Nanobody mutations against the HTH-type transcriptional regulator PuuR

The target is PuuR from Negativicutes: MTIAERIIYLRREKGYSTNKLAQLAEIGQATLREIEIGKKSPNITTLEKICKALEISLADFFTLESDTITINHNNDEMDDLPEHIKQEIDLIKEFVLFKHGIKKPGIDK

The starting nanobody, numbered sequentially along its chain: QLQLVESGGGLVQAGGSMRLSCAASRNIADDIMGWHRQAPGKQRELVAKIYDGATLYADSVKGRFTISRDNTKNTVYLQMNSLKVEDTAVYYCAAYDIGRSEEYWGQGTQVTVSS

Predicted starting complex, target first:
């Protein structure tokens, strides 16, 4: 399950439309739609706003993964991580840095 | 438990147009729908996806291809314009059921673009 797919899953569990979640998270509707289709990757600050609107912690967002783990179907190369896993690792790195020594949003890379 | 049937493929001249259809066996309004393609000797690649009105296209087809959906007919379309020989591939319809975390694929339809 990609970051985008996880956001859609959690939003639908709350019964929110995309527009409603964007309103609650104080982000643009177009921005959230681009995130949900995978056109744009959220930075940690944007993800924090989304999680706050969904009433979950960033920690829970990254650890609520049972269905996400079962969706990892890109398994041909043991040394070659799928792109969506690399993206999630980068976002988790940003989260850890954010928790311990807040860096400027969107510049982690 | 979701069946996807592609249609509309065939032979077309370069510069021509073609429309693919994907009929689903149930309502797909809440699914992420997409088209993928696989050329001979190449990996399957994403062509386009659609979810709740948002769309995403591969760079190689931007401006030439359009994905659309008619939820009343449980059908997804791929309009392909300005076709090139490199668009020759088997085209697959795909659905991702977010609630079940399940992915479904059609059998594919051949598109052949002749010079």
């Amino acid at each position: 399950m990609t970051i985008a797919e996880r956001i859609i899953y959690l939003r639908r569990e709350k019964g929110y439309s995309t527009n409603k979640l964007a309103q609650l998270a104080e982000i643009g509707q177009a921005t959230l739609r681009e995130i949900e289709i995978g056109k744009k990757s959220p930075n940690i600050t944007t993800l924090e706003k989304i999680c706050k609107a969904l009433e979950i912690s960033l920690a829970d967002f990254f650890t609520l993964e049972s269905d996400t783990i079962t969706i990892n179907h890109n398994n041909d190369e043991m040394d070659d991580l799928p792109e969506h896993i690399k993206q999630e690792i980068d976002l988790i790195k940003e989260f850890v840095l954010f928790k311990h020594g807040i860096k400027k949003p969107g510049i982690d890379k | 438990q979701l069946q996807l049937v592609e249609s509309g493929g065939g032979l077309v001249q370069a510069g021509g147009s073609m429309r693919l259809s994907c009929a689903a066996s149930r309502n797909i309004a809440d699914d992420i729908m997409g088209w993928h393609r696989q050329a001979p000797g190449k990996q399957r690649e994403l062509v386009a996806k659609i979810y709740d009105g948002a769309t995403l296209y591969a760079d190689s087809v931007k401006g030439r291809f359009t994905i659309s959906r008619d939820n009343t007919k449980n059908t997804v379309y791929l309009q392909m314009n300005s076709l090139k020989v490199e668009d020759t591939a088997v085209y697959y319809c795909a659905a991702y059921d977010i609630g079940r975390s399940e992915e479904y694929w059609g059998q594919g339809t051949q598109v052949t673009v002749s010079s």

All structures and effects on binding described here are computed predictions, not measurements.

Trial 1 changes the nanobody's Asp52 to Thr, in CDR2, and predicted affinity decreases. Threonine removes a negative charge and branches close to the backbone. Neither version has a reliable placement on the target, so contacts cannot explain the decrease. The starting design remains the reference, meaning the best design so far, on which each trial is built.

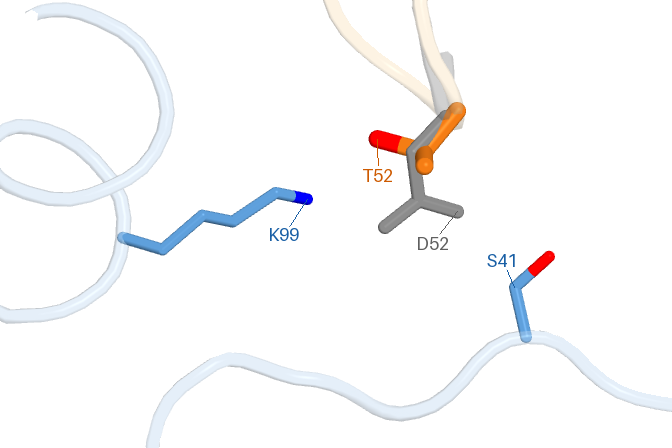
Asp52 to Thr, with the old binder laid onto the new pose, showing the old side chain in gray, the new one in orange and target Ser41 and Lys99 in blue. Here and below, any dashes link polar atoms that lie close in one sampled model; the discussion ignores those that don't recur across predictions.

Trial 2, Tyr51 to Phe in CDR2, scores below the reference. The mutation keeps the aromatic ring and removes its hydroxyl. The binding mode is uncertain both before and after, so no particular lost contact can be identified. Tyr51 stays.

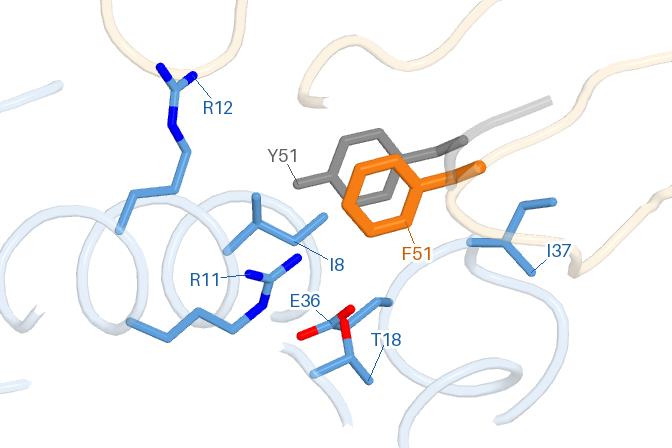
Tyr51 to Phe, with target Ile8, Arg11, Arg12, Thr18, Glu36 and Ile37.

Trial 3 combines Lys49 to Ile and Ile50 to Leu in CDR2, and the modelled interaction gets weaker. One mutation trades a positive charge for a hydrophobic group, and the other reshapes an aliphatic side chain. Neither design docks convincingly, and the two effects cannot be separated. Both mutations are dropped.

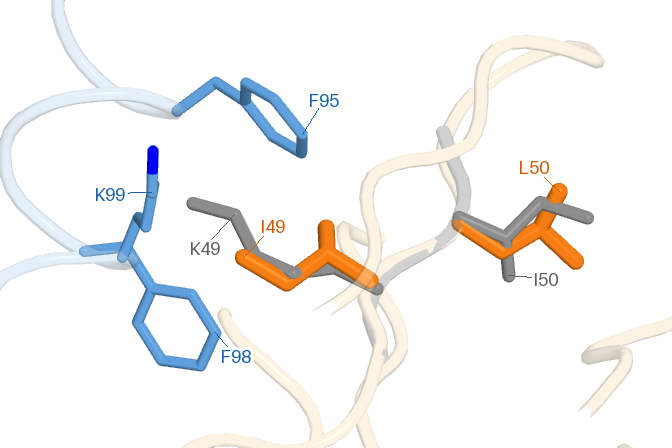
Lys49 to Ile and Ile50 to Leu, with the old binder laid onto the new pose beside target Phe95, Phe98 and Lys99.

Trial 4 combines Tyr96 to Arg and Ser101 to Met in CDR3, and predicted affinity increases. The previously uncertain complex now has a well-defined arrangement. Binder Arg96 lies against Glu5, in a target helix, and forms a salt bridge with it, while binder Met101 rests on target Met1 and Tyr9. Charge pairing and added hydrophobic contact may both help, though neither mutation is tested alone. Both enter the reference.

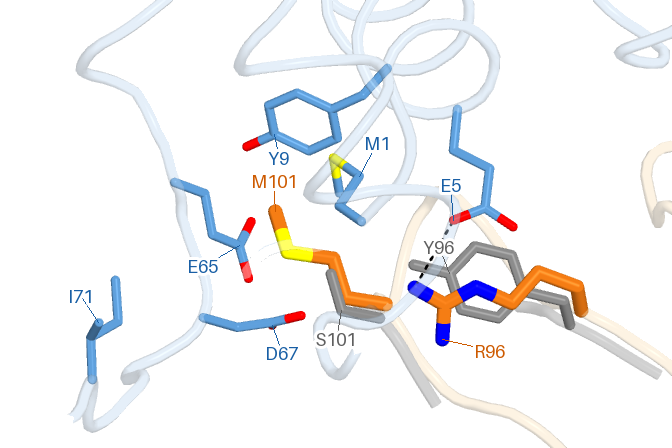
Tyr96 to Arg and Ser101 to Met, with target residues including Met1, Glu5 and Tyr9.

Trial 5, Asp30 to Glu in CDR1, leaves predicted affinity essentially unchanged. The aspartate makes a backbone hydrogen bond to target Arg12. The longer glutamate keeps that bond and adds a salt bridge to the same arginine, a gain perhaps offset by the cost of ordering a more flexible side chain. The reference keeps Asp30.

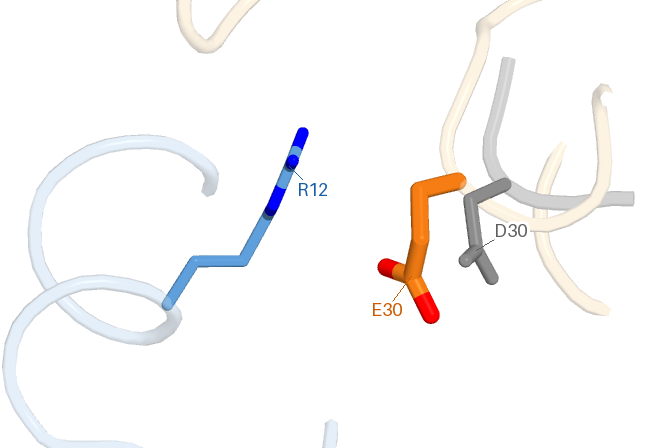
Asp30 to Glu, with target Arg12.

In trial 6, Ile50 to Val in CDR2 scores about level with the reference. Either side chain only grazes target Ile37, so trimming a methyl group probably changes little at the interface. Ile50 is retained.

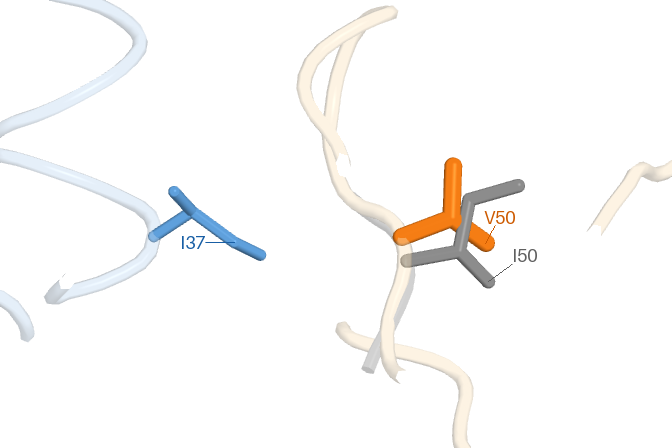
Ile50 to Val, with target Ile37.

Trial 7 changes Gly99 to Met in CDR3, and the modelled interaction gets much stronger. Glycine hardly reaches target Arg12, whereas methionine lies across Tyr9, Arg12 and Glu13 of the target helix. Its flexible, nonpolar side chain plausibly suits the aromatic ring and the aliphatic stems of the charged residues. Other loops gain too: binder Asp30 now packs against target Arg12 and forms a salt bridge with it, and binder Tyr51 meets target Glu36. Met99 is carried forward.

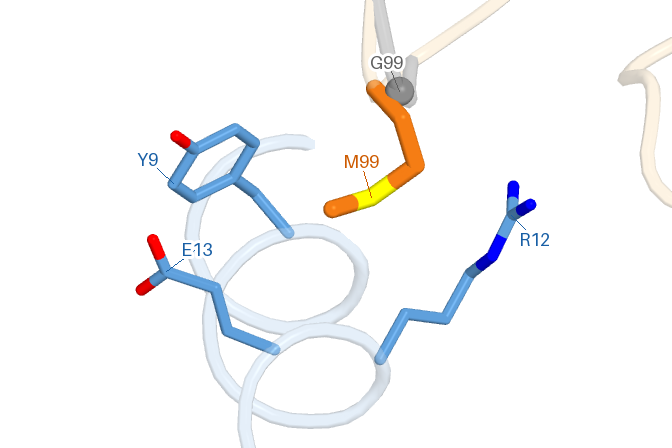
Gly99 to Met, with target Tyr9, Arg12 and Glu13.

Trial 8, Asp52 to Tyr in CDR2, is computed to be strongly unfavorable. In the reference, Asp52 forms a hydrogen bond to target Thr18, plus a salt bridge and a backbone hydrogen bond to target Arg33, despite sitting near the like charge of target Glu36. With tyrosine, the nanobody can no longer be placed reliably. Lost charge and added bulk could both contribute, and Asp52 stays.

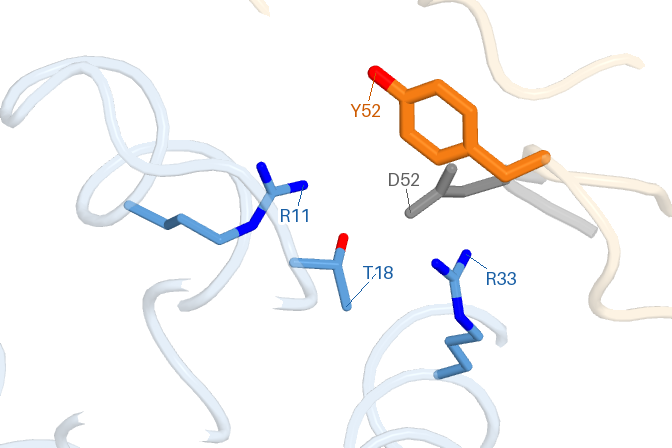
Asp52 to Tyr, laid onto the reference pose, with target Arg11, Thr18 and Arg33.

Trial 9 changes Asp52 to Ser, and predicted affinity decreases sharply. Serine is small and can form hydrogen bonds, but it cannot replace the salt bridge to target Arg33, and the binding mode again becomes uncertain. Since threonine, tyrosine and serine all fare worse than aspartate, the missing carboxylate is a likelier common cause than size. The mutation is dropped.

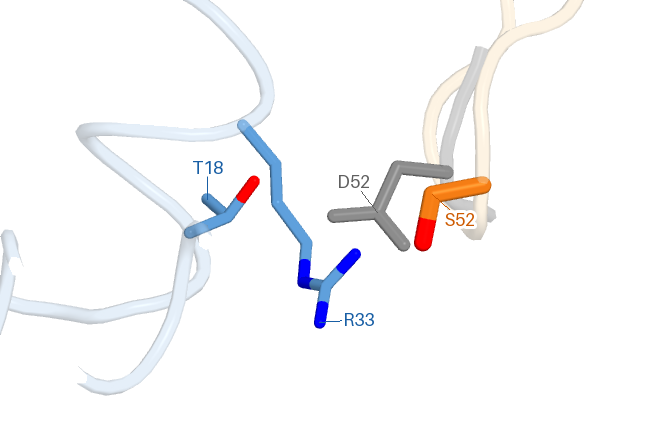
Asp52 to Ser, laid onto the reference pose, with target Thr18 and Arg33.

Trial 10 pairs Tyr51 to His in CDR2 with Met99 to Leu in CDR3, and scores far below the reference. Tyr51 packs against target Ile8 and Glu36 and forms a hydrogen bond to target Arg11, of which the smaller histidine keeps only the Ile8 contact. Leucine still covers target Tyr9 and Arg12 but misses Glu13. Shorter reach may matter at both positions, although the loss cannot be assigned to either. Neither mutation is kept.

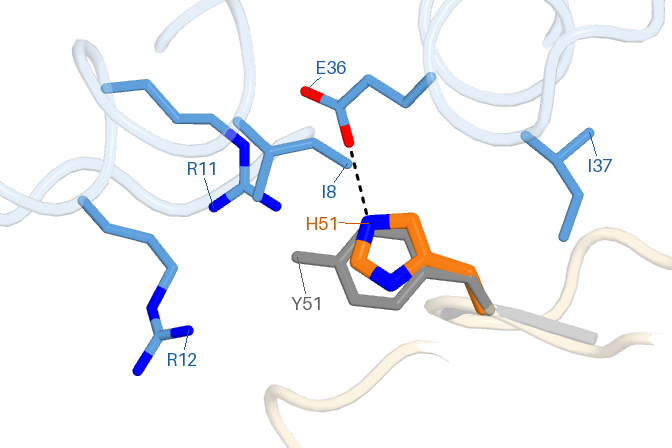
Tyr51 to His, with target Ile8, Arg11, Arg12, Glu36 and Ile37.

With Tyr51 to Trp in trial 11, the modelled interaction gets much weaker. The complex loses its well-defined arrangement. The larger indole may not fit where tyrosine meets target Ile8 and Glu36, and it has no hydroxyl to offer target Arg11. The reference keeps Tyr51.

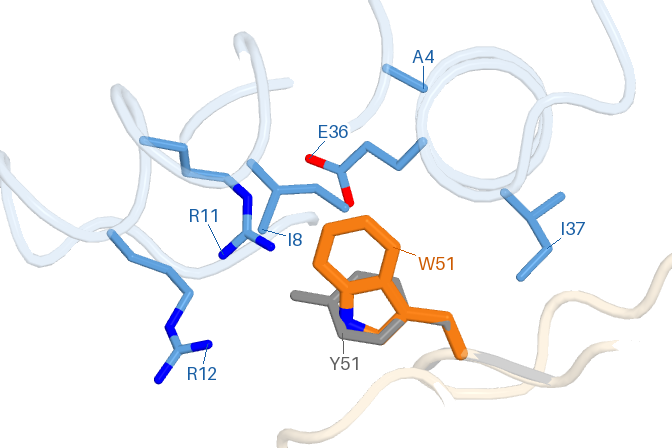
Tyr51 to Trp, laid onto the reference pose, with target residues including Ile8, Arg11 and Glu36.

Trial 12, Gly53 to Ala in CDR2, is computed to be highly unfavorable. Glycine has no persistent contact with the target, and alanine only brushes target Arg33. However, the neighboring binder residue Asp52 loses its hydrogen bond to target Thr18 and its backbone hydrogen bond to Arg33, and no longer sits close to target Glu36. Glycine probably permits a loop shape that positions Asp52, which seems to outweigh any relief of charge repulsion. Gly53 stays.

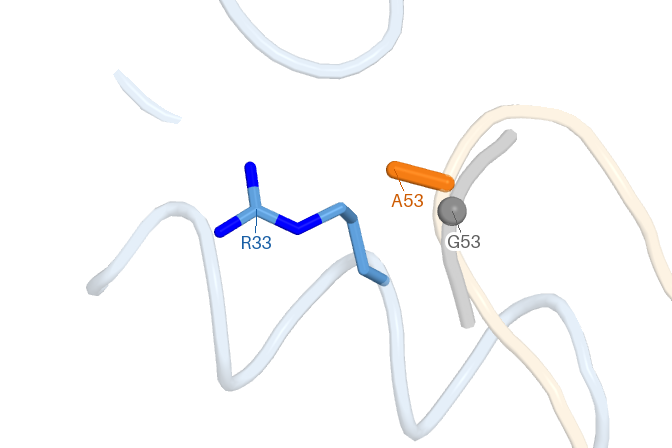
Gly53 to Ala, with target Arg33.

Trial 13 changes Glu102 to Ala in CDR3, and predicted affinity increases. Neither residue touches the target consistently, so direct contacts do not explain the gain. Removing a negative charge might affect the loop's conformation or its longer-range electrostatics. Ala102 joins the reference.

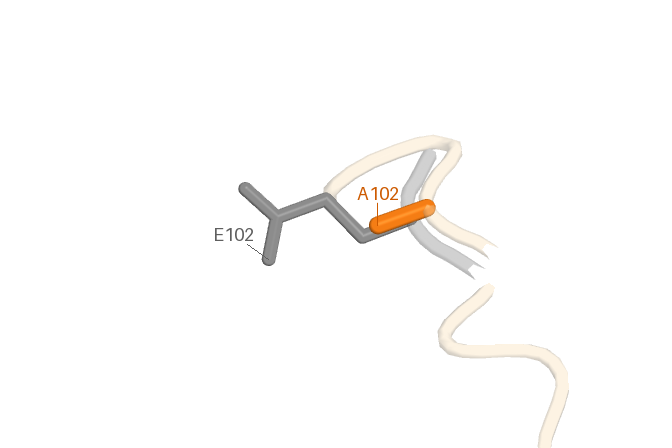
Glu102 to Ala, with no target residue close enough to be drawn.

Trial 14 combines Asp52 to Tyr in CDR2 with Met99 to Asp in CDR3, and the modelled interaction gets far weaker. No dependable binding mode remains. Tyrosine removes the carboxylate that pairs with target Arg33, while aspartate puts a short, charged group where methionine covers target Tyr9, Arg12 and Glu13. Asp52 to Tyr is already very costly alone in trial 8, so the effect of Asp99 is unknown. Both are dropped.

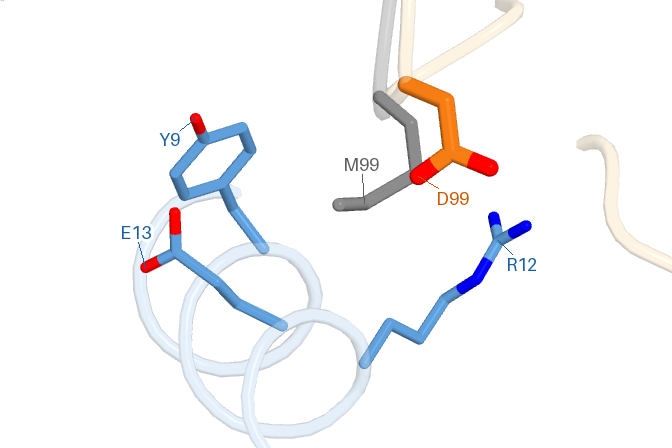
Met99 to Asp, laid onto the reference pose, with target Tyr9, Arg12 and Glu13.

In trial 15, Asp30 to Gln in CDR1 scores far below the reference. Asp30 engages target Arg12 through packing, a backbone hydrogen bond and a salt bridge, and with neutral glutamine the nanobody's placement becomes uncertain. The similarly sized glutamate is tolerated in trial 5, albeit on an earlier reference, which suggests that charge matters more than length here. Asp30 is retained.

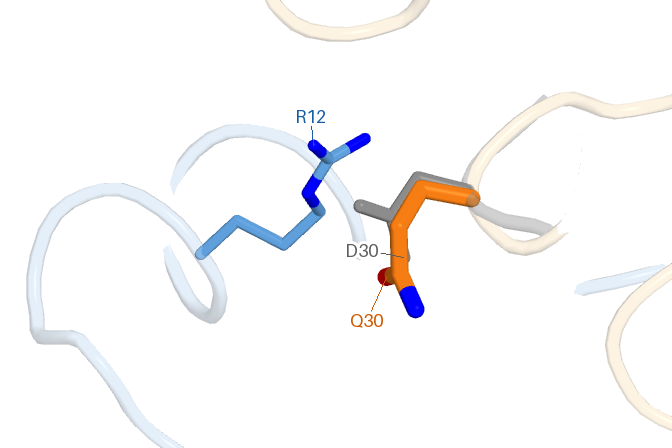
Asp30 to Gln, laid onto the reference pose, with target Arg12.

Trial 16 changes Tyr51 to Arg in CDR2, and predicted affinity decreases greatly. The variant has no convincing position on the target. Arginine lacks the aromatic ring that lies against target Ile8 and Glu36, and it would bring a positive charge near target Arg11, the tyrosine's hydrogen-bond partner. Either could contribute to the loss, and Tyr51 stays.

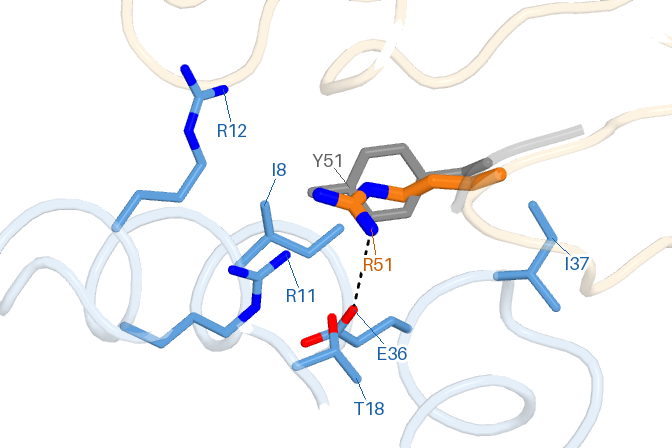
Tyr51 to Arg, with target Ile8, Arg11, Arg12, Thr18, Glu36 and Ile37.

The best design overall carries Tyr96 to Arg, Gly99 to Met, Ser101 to Met and Glu102 to Ala. It scores far above the starting nanobody, and its interface is predicted with confidence.

Its sequence is: QLQLVESGGGLVQAGGSMRLSCAASRNIADDIMGWHRQAPGKQRELVAKIYDGATLYADSVKGRFTISRDNTKNTVYLQMNSLKVEDTAVYYCAARDIMRMAEYWGQGTQVTVSS

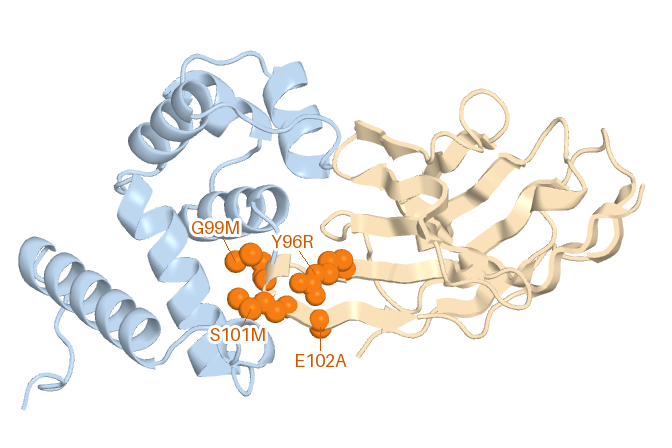
The whole final complex, with the target in pale blue, the binder in pale orange and the side chains that differ from the start as orange spheres.

Against this target, the predictions favor a CDR3 that covers the helical face from target Glu5 to Glu13 with hydrophobic side chains and a complementary charge. The clearest case is a long, flexible, nonpolar residue at binder position 99. Alongside it, binder Ile98 lies against target Glu5, Ile8 and Tyr9, binder Met101 covers target Met1 and Tyr9, and binder Arg96 pairs with target Glu5. Arg96 and Met101 are supported only as a pair. Alanine is preferred to glutamate at binder position 102, for reasons the contacts do not reveal.

In the other loops, the predictions favor an acidic residue at binder position 30 for target Arg12, tyrosine at 51 for target Ile8, Arg11 and Glu36, and aspartate at 52 for target Thr18 and Arg33, followed by glycine at 53. The interface also includes binder Lys49 on target Ile37, binder Ala54 on target Arg33 and Ile37, and binder Leu56 on target Lys39, though these positions, like 98, are not tested individually. The changes to avoid, as computed, are neutralizing binder position 30 or 52, adding a side chain at 53, and replacing Tyr51, even with another aromatic residue.